Scientist: The target is a STAS domain-containing protein from Cellvibrio, with this sequence: MKITRKKTKDTTTLSFEGDLTIYHVTESKEELFADHERLTDKIAFDLHNVSEIDTAGVQLLLFAKVFFAKLDKTVFIVKSNEMVDAVLTKLDLTSHFSLES

The starting nanobody, numbered sequentially along its chain, is: QVQLVESGGGLVQAGDSLRLSCAASGLTSSIKNMGWFRQAPGREREFVASINTYGDIFYGTDSVKGRFAISRDNAKNTMYLQMNSLKPEDTAVYYCAASKRLFERDDYDYWGQGTQVTVSS

The predicted pose of the binder on its target:
Amino acid sequence: MKITRKKTKDTTTLSFEGDLTIYHVTESKEELFADHERLTDKIAFDLHNVSEIDTAGVQLLLFAKVFFAKLDKTVFIVKSNEMVDAVLTKLDLTSHFSLES
Amino acid sequence: QVQLVESGGGLVQAGDSLRLSCAASGLTSSIKNMGWFRQAPGREREFVASINTYGDIFYGTDSVKGRFAISRDNAKNTMYLQMNSLKPEDTAVYYCAASKRLFERDDYDYWGQGTQVTVSS
Repeated sequence: MKITRKKTKDTTTLSFEGDLTIYHVTESKEELFADHERLTDKIAFDLHNVSEIDTAGVQLLLFAKVFFAKLDKTVFIVKSNEMVDAVLTKLDLTSHFSLES
Repeated sequence: QVQLVESGGGLVQAGDSLRLSCAASGLTSSIKNMGWFRQAPGREREFVASINTYGDIFYGTDSVKGRFAISRDNAKNTMYLQMNSLKPEDTAVYYCAASKRLFERDDYDYWGQGTQVTVSS
């Protein structure tokens, strides 16, 4: 799993590439939370290049949302793919990742 | 195998309201997200708003968010854009777009032909 960051004025986009599964969660967690204090108030997840995701991967994304919410930062999904969508739909978690407008 | 047809464009005065419609036909069960884009002459096409099948709504800018409202009637496979307090800078061709993905901003799978909205001062 590779996470790249691109910062704009008020939003940092985290682009995930590779597998977001139980075998990669520890590495992904380290990369996701590195220097998190320097992130903007809006944190966008770009998941269109995620190759595989399981329940552990989704739990990491939810943990991140809760963690950043305590720091007054908003996490949302800006791009997905059909496989990520299927897993989120199966778990009934799609609405947890909208930008609350 | 999805066709999108916009309607409701026209010439209006600044301060007026206008409601755009986008009717989807074909393999509409594959559509998970619908959006509106606009393009003024000589400018890049810009994202206006989107709504997915779960009702998640995103707006492109704060000025649009305060004046425009996107909605969807899933039974009719029709998306709407209510545009209030129109300004001359809202003048553009408005495009309906649809995606198979729940979250999208850029790379929509299907596009309509566009409807002209002209706002005179």

All structures and binding effects here are computed predictions, not laboratory measurements.

What happens with D56→G + L102→V?

Colleague: This mutant ranks better than the start and becomes the working design. In CDR2, glycine gives up the aspartate's hydrogen bond and packing with target S98. In CDR3, valine keeps leucine's contacts with target D85 and T94, including a backbone hydrogen bond to D85. Neighboring binder F103 now reaches target F97, so the smaller residues may let the loops settle differently.

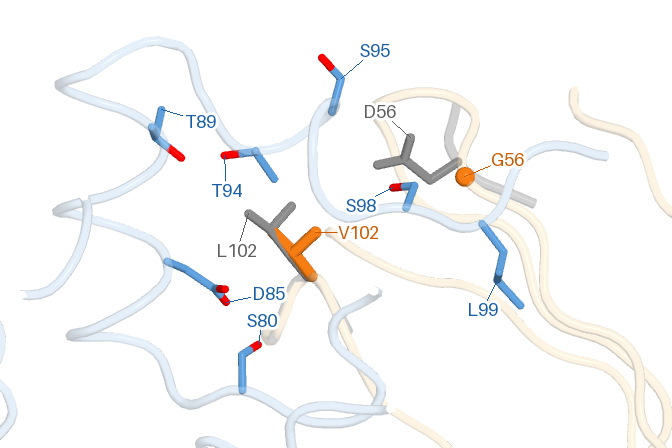
L102→V and D56→G near target D85, T94 and S98, with old side chains gray, new ones orange and target residues blue. Each close-up shows one of several predicted models, with close polar atoms joined by dashes; the description keeps to bonds found in a majority of the models.

Scientist: How about G56→D + I57→T + F58→L, all in CDR2?

Colleague: It scores about level, so the working design stays. Aspartate regains its hydrogen bond to target S98, while threonine loses isoleucine's faint contact. Leucine keeps phenylalanine's packing against target L99 but not F76. Gains and losses may cancel, or all may matter little.

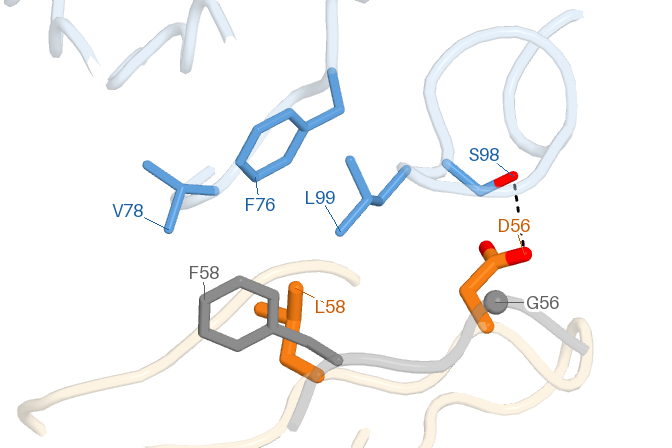
F58→L and G56→D with target F76, S98 and L99.

Scientist: And I57→T + F103→N + E104→D?

Colleague: That ranks far worse, with no reliable binding position predicted. Binder I57 and E104 only graze the target, but F103 lies against target I77, K79, S80, T94 and F97 and hydrogen-bonds to S80 through its backbone. Small, polar asparagine probably cannot replace that broad, nonpolar ring.

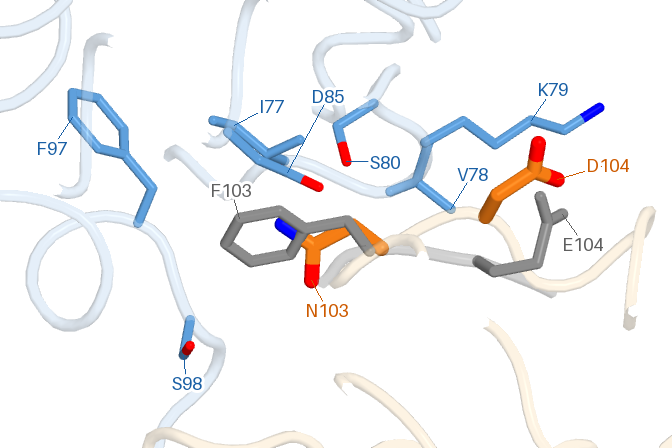
F103→N and E104→D, overlaid on the working design's pose, near target I77, V78 and F97.

Scientist: What does G56→R + I57→V + E104→A do?

Colleague: It scores far below the working design, and its placement becomes uncertain. All three original residues touch the target only lightly, so lost contacts explain little. Arginine might crowd the space beside target S98, or alanine might alter CDR3's shape.

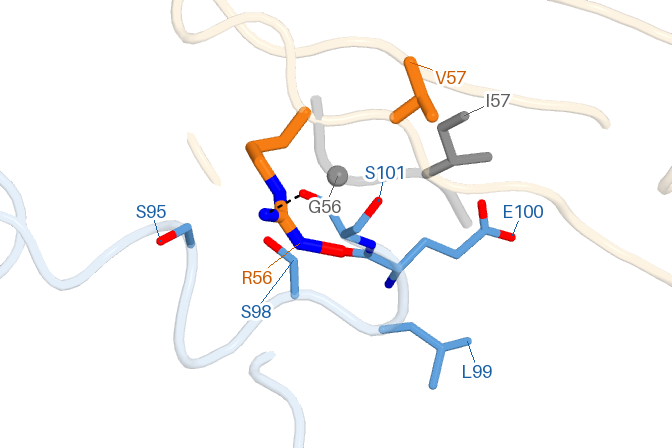
G56→R and I57→V near target S98, L99 and S101.

Scientist: What about G56→Y + F103→L?

Colleague: The pair is computed to be strongly unfavorable, leaving no dependable complex. Leucine is hydrophobic, but lacks the flat ring that spans target I77 and F97. Tyrosine also adds bulk where glycine had no side chain, so either edit could be responsible.

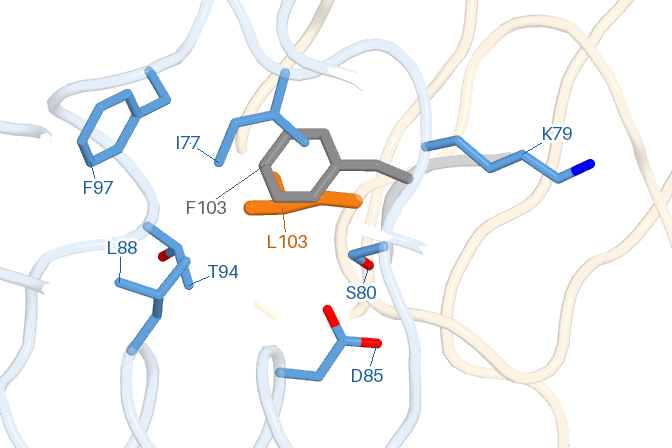
F103→L among target I77, S80, T94 and F97.

Scientist: How does Y54→F + V102→L fare?

Colleague: It ranks about the same and is not kept. Removing the hydroxyl in CDR2 costs a hydrogen bond to target T89, though the ring still rests on T94. Leucine makes the same contacts as valine, while binder F103 loses touch with T94. Both positions seem to tolerate these conservative changes.

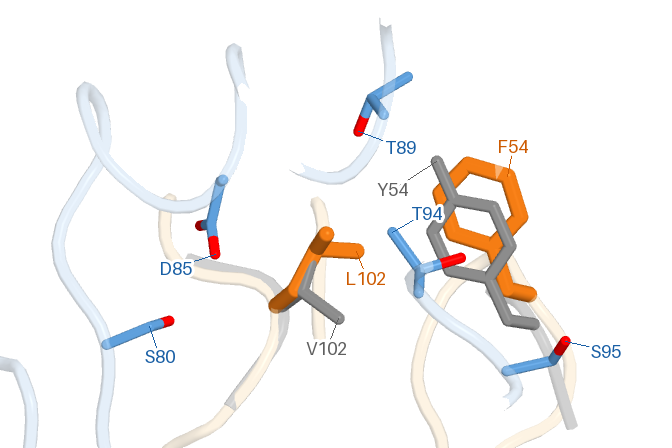
V102→L and Y54→F beside target D85, T89 and T94.

Scientist: Take N52→R + F103→H + D106→E.

Colleague: This mutant is far inferior by the score and has no trustworthy pose. Histidine offers a smaller, more polar ring to F103's largely nonpolar site. Glutamate keeps the charge that paired D106 with target K79, but changes its reach, and arginine enlarges a CDR2 residue that just brushed target S98. Their effects cannot be separated.

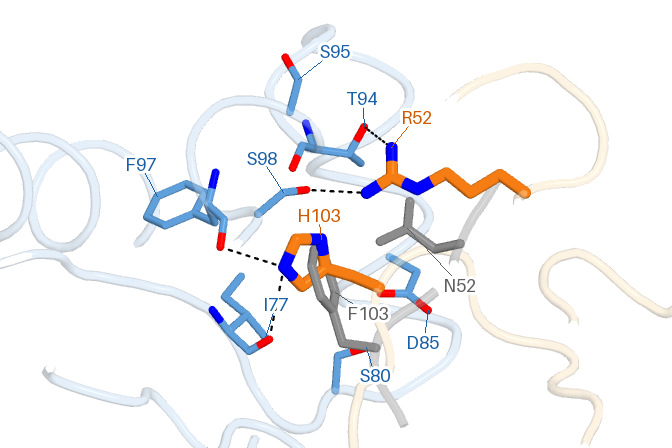
F103→H and N52→R with target I77, F97 and S98.

Scientist: And G56→I + F58→Y + D106→Q?

Colleague: It ranks worse. Isoleucine packs against target S98, and tyrosine hydrogen-bonds to the target's I77 backbone while losing contact with F76. Neutral glutamine turns the salt bridge with target K79 into a hydrogen bond, and binder F103 loses target F97. The new contacts apparently do not repay those losses.

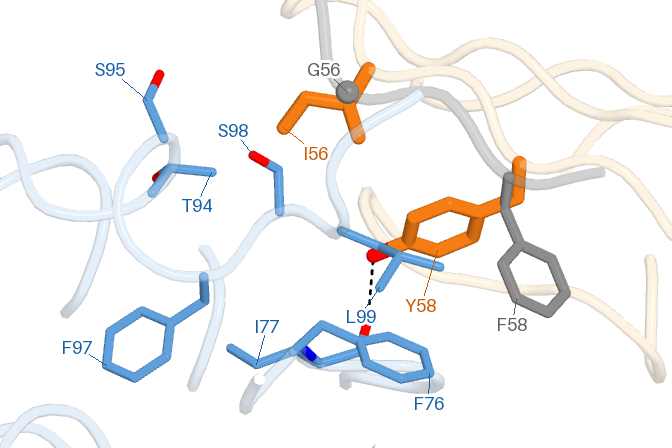
F58→Y and G56→I near target F76, I77 and S98.

Scientist: What comes of Y54→N + F103→M + E104→I?

Colleague: It is predicted to bind much more weakly, without a well-defined position. Both binder rings that lean on target T94 are gone, and short asparagine and flexible methionine probably cover that surface poorly. Isoleucine also removes a negative charge near target K79.

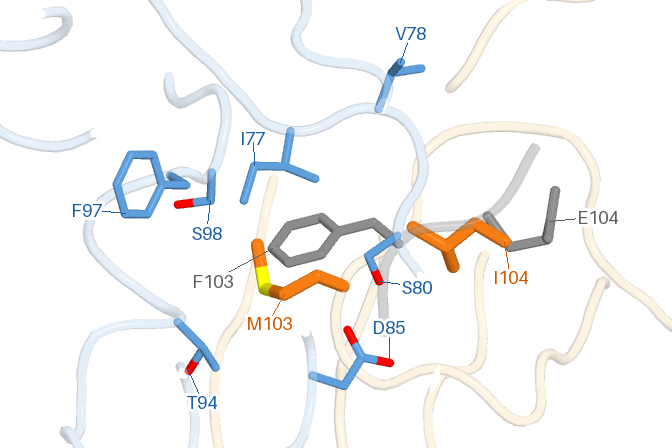
F103→M and E104→I beside target V78, T94 and F97.

Scientist: What about K100→R + F103→V, both in CDR3?

Colleague: That scores far below the working design, with no convincing fit. Arginine preserves the charge of a lysine that only skims target E82 and D85. The likelier cause is valine, which is probably too short to fill phenylalanine's place.

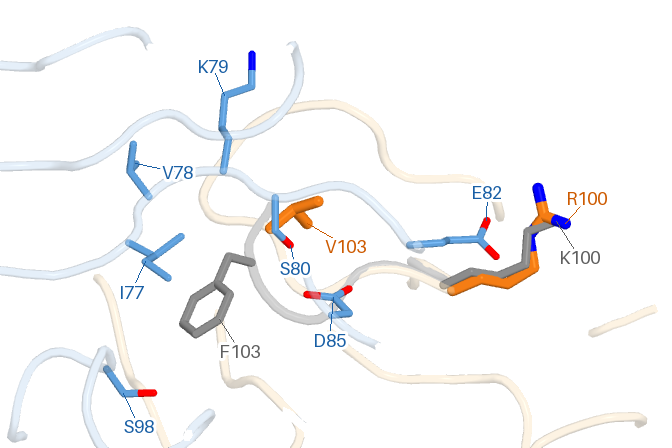
F103→V and K100→R, overlaid on the working design's pose, near target I77, E82 and D85.

Scientist: Suppose it is F103→V + D107→Q instead?

Colleague: It also ranks far worse and cannot be placed reliably. Binder D107, in CDR3, has only marginal contact with target K79. Getting the same result with a different companion edit strengthens the suspicion that losing the ring is costly.

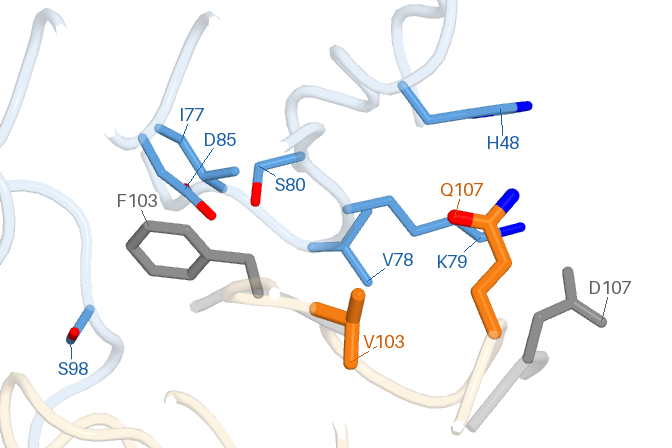
F103→V and D107→Q, overlaid on the working design's pose, near target I77, K79 and S80.

Scientist: How about I57→V + F58→K + F103→L?

Colleague: These are computed to be very unfavorable, and the pose is unresolved. Valine trims a peripheral side chain. Besides removing the ring at binder 103, the mutant puts a charge where F58 met target F76 and L99, a plausible mismatch with those hydrophobic residues.

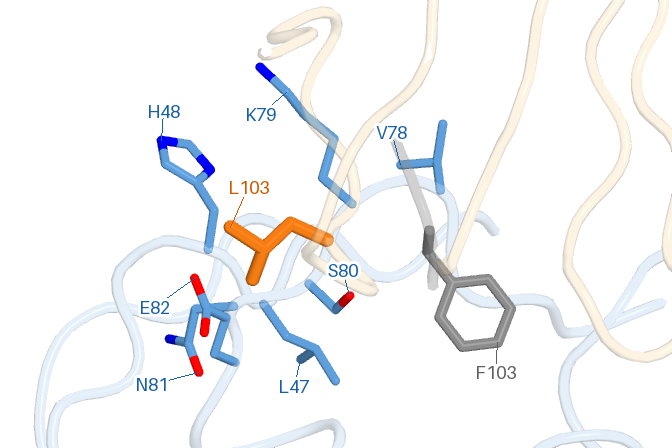
F103→L, overlaid on the working design's pose, near target V78, K79 and S80.

Scientist: And F58→R + R101→D?

Colleague: The pair is far inferior by the score, with no credible arrangement. Arginine likewise brings charge to the hydrophobic patch. In CDR3, R101 packed against target S80 and N81; aspartate is shorter and may be repelled by the target's nearby E82 and D85.

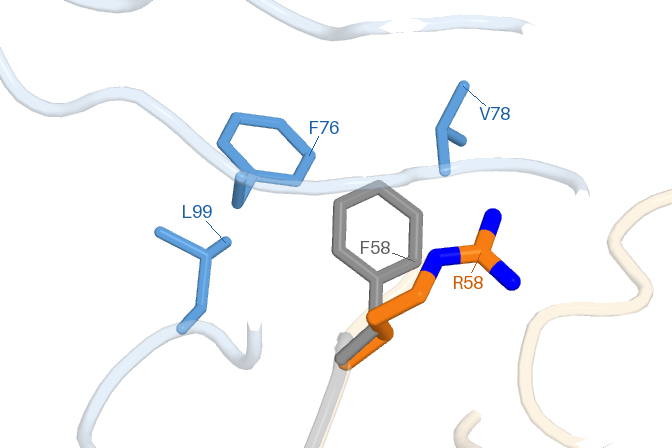
F58→R, overlaid on the working design's pose, beside target F76, V78 and L99.

Scientist: What does T53→I + I57→T + E104→S give?

Colleague: It ranks far worse, again without a dependable pose. The contacts don't explain this: binder T53 in CDR2 has no consistent partner, and the other two touch lightly. I57→T appeared in a mutant that scored level, so suspicion falls on the other edits, perhaps through loop shape.

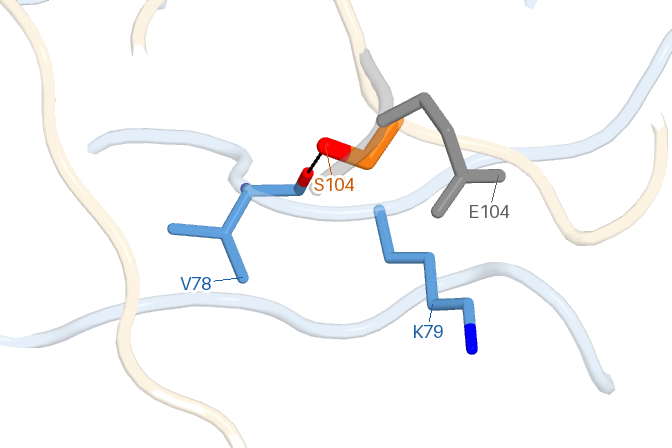
E104→S beside target V78 and K79.

Scientist: How does I57→K + F58→L + R101→Y do?

Colleague: It scores far above the working design and replaces it. Where isoleucine barely reached, lysine packs against target S101 and forms a backbone-to-backbone hydrogen bond with E100, which binder Y59 now contacts too. Leucine keeps target F76 but gives up L99. Tyrosine retains arginine's contacts with target S80 and N81 and adds E82. A closer fit along the target's acidic tail and broader CDR3 packing may both help, but no edit is isolated.

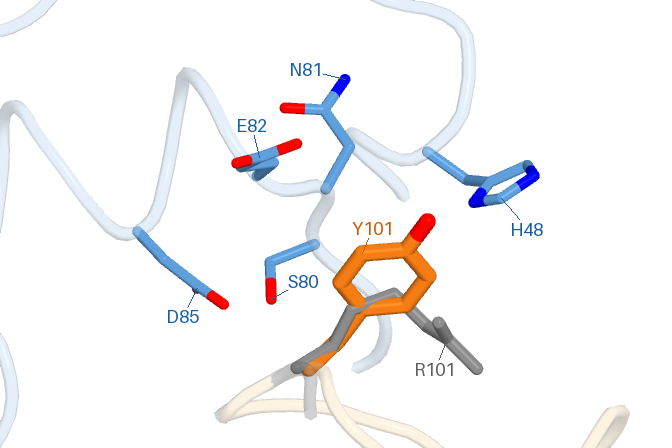
R101→Y beside target S80, N81 and E82.

Scientist: From there, what about G56→T + Y59→S + F103→Y?

Colleague: That is predicted to bind far more weakly. Threonine packs against target S98, and both it and the new tyrosine hydrogen-bond to the target's T94 backbone. However, position 103 stops packing on T94, and serine largely loses Y59's contact with target E100. Binder K57 also loses its bond to E100, and Y101 its contact with target S80. The added hydrogen bonds seem to come at the expense of fit.

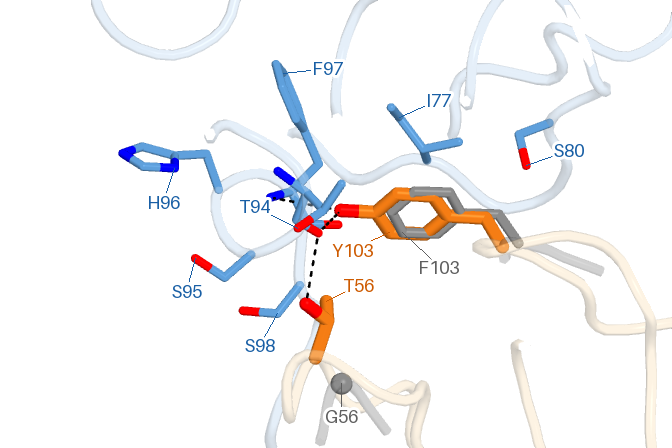
F103→Y and G56→T near target T94, F97 and S98.

Scientist: And G55→D + Y59→K + V102→I?

Colleague: It ranks far worse, and no clear binding position emerges. Aspartate brings a negative charge near target E100 and may strain a CDR2 turn that suits glycine. Lysine removes the ring resting on E100. Isoleucine, beside target D85 and T94, looks mildest, since both valine and leucine fit there.

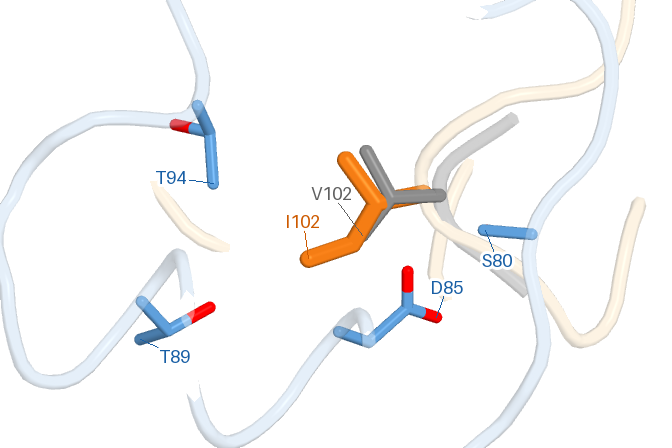
V102→I near target D85, T89 and T94.

Scientist: What happens with Y54→F + D106→W + D107→Y?

Colleague: This scores far below the working design. Both binder aspartates now form salt bridges with target K79, and their aromatic replacements hardly touch it. Binder E104 picks up a bridge, apparently without compensating, while K57 and Y101 lose some packing. Phenylalanine trades the hydrogen bond to target T89 for packing, but that edit was tolerated earlier, so the lost charges are likelier culprits.

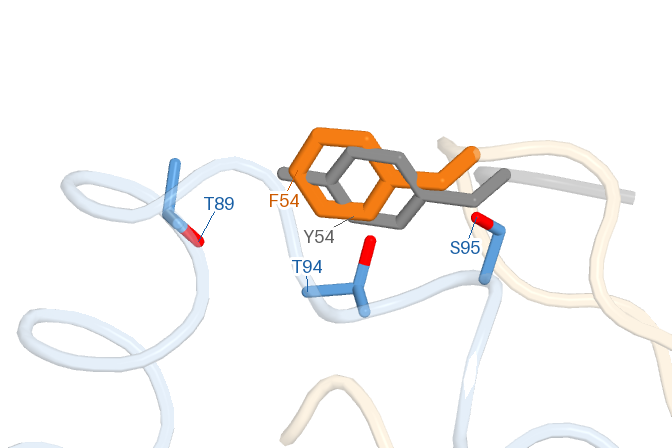
Y54→F beside target T89 and T94.

Scientist: How about K100→R + F103→Y + D106→Y?

Colleague: It is far inferior by the score. Arginine, like lysine, just grazes target D85. Tyrosine at 103 again trades packing on target T94 for a hydrogen bond to its backbone. Tyrosine at 106 leaves target K79 for V78, with binder E104 taking over the salt bridge, and binder Y54 loses its bond to target T89. The added hydroxyl at 103 and the lost charge may both hurt.

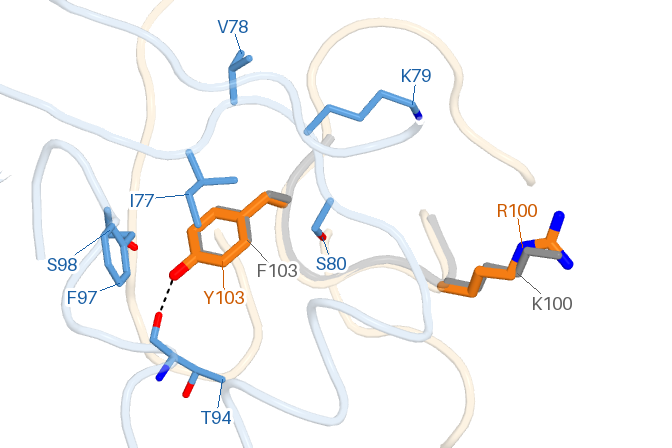
F103→Y and K100→R with target I77, T94 and F97.

Scientist: Which design is best overall?

Colleague: The one carrying D56→G + I57→K + F58→L + R101→Y + L102→V, which ranks far better than the start and has a confidently predicted interface: QVQLVESGGGLVQAGDSLRLSCAASGLTSSIKNMGWFRQAPGREREFVASINTYGGKLYGTDSVKGRFAISRDNAKNTMYLQMNSLKPEDTAVYYCAASKYVFERDDYDYWGQGTQVTVSS

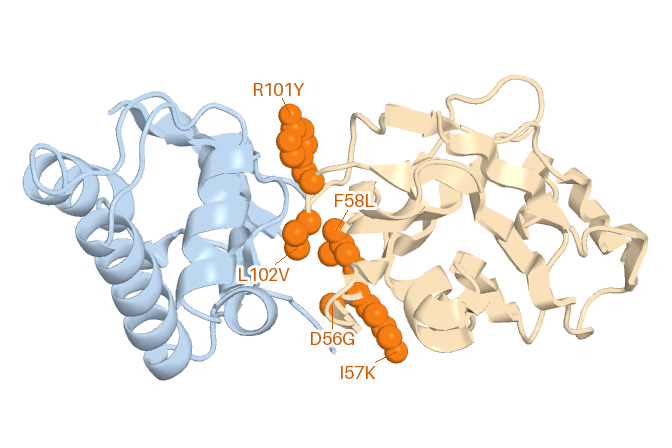
The final complex, with the target pale blue, the binder pale orange and side chains that differ from the start as orange spheres.

Scientist: So what does this target want from a binder?

Colleague: The predictions favor a CDR3 centered on F103, its ring against target I77, K79, S80, T94 and F97 and its backbone bonded to S80. Every mutant replacing it ranks far worse, although each carries other edits. Beside it, they favor tyrosine at binder 101 across target S80, N81 and E82, valine or leucine at 102 against target D85 and T94, and aspartates at 106 and 107 for target K79. Binder E104 also seems worth keeping.

In CDR2, they favor an aromatic residue at 54 against target T94, glycines at 55 and 56 (with aspartate tolerated at 56), and a hydrophobic residue at 58 against target F76. Binder K57 and Y59 hold the target's tail, where framework K65 also forms a salt bridge with E100.

Judging from combined edits, the predictions argue against bulk at binder 56, positive charge at 58, negative charge at 101, and giving up close packing or salt bridges for extra hydrogen bonds.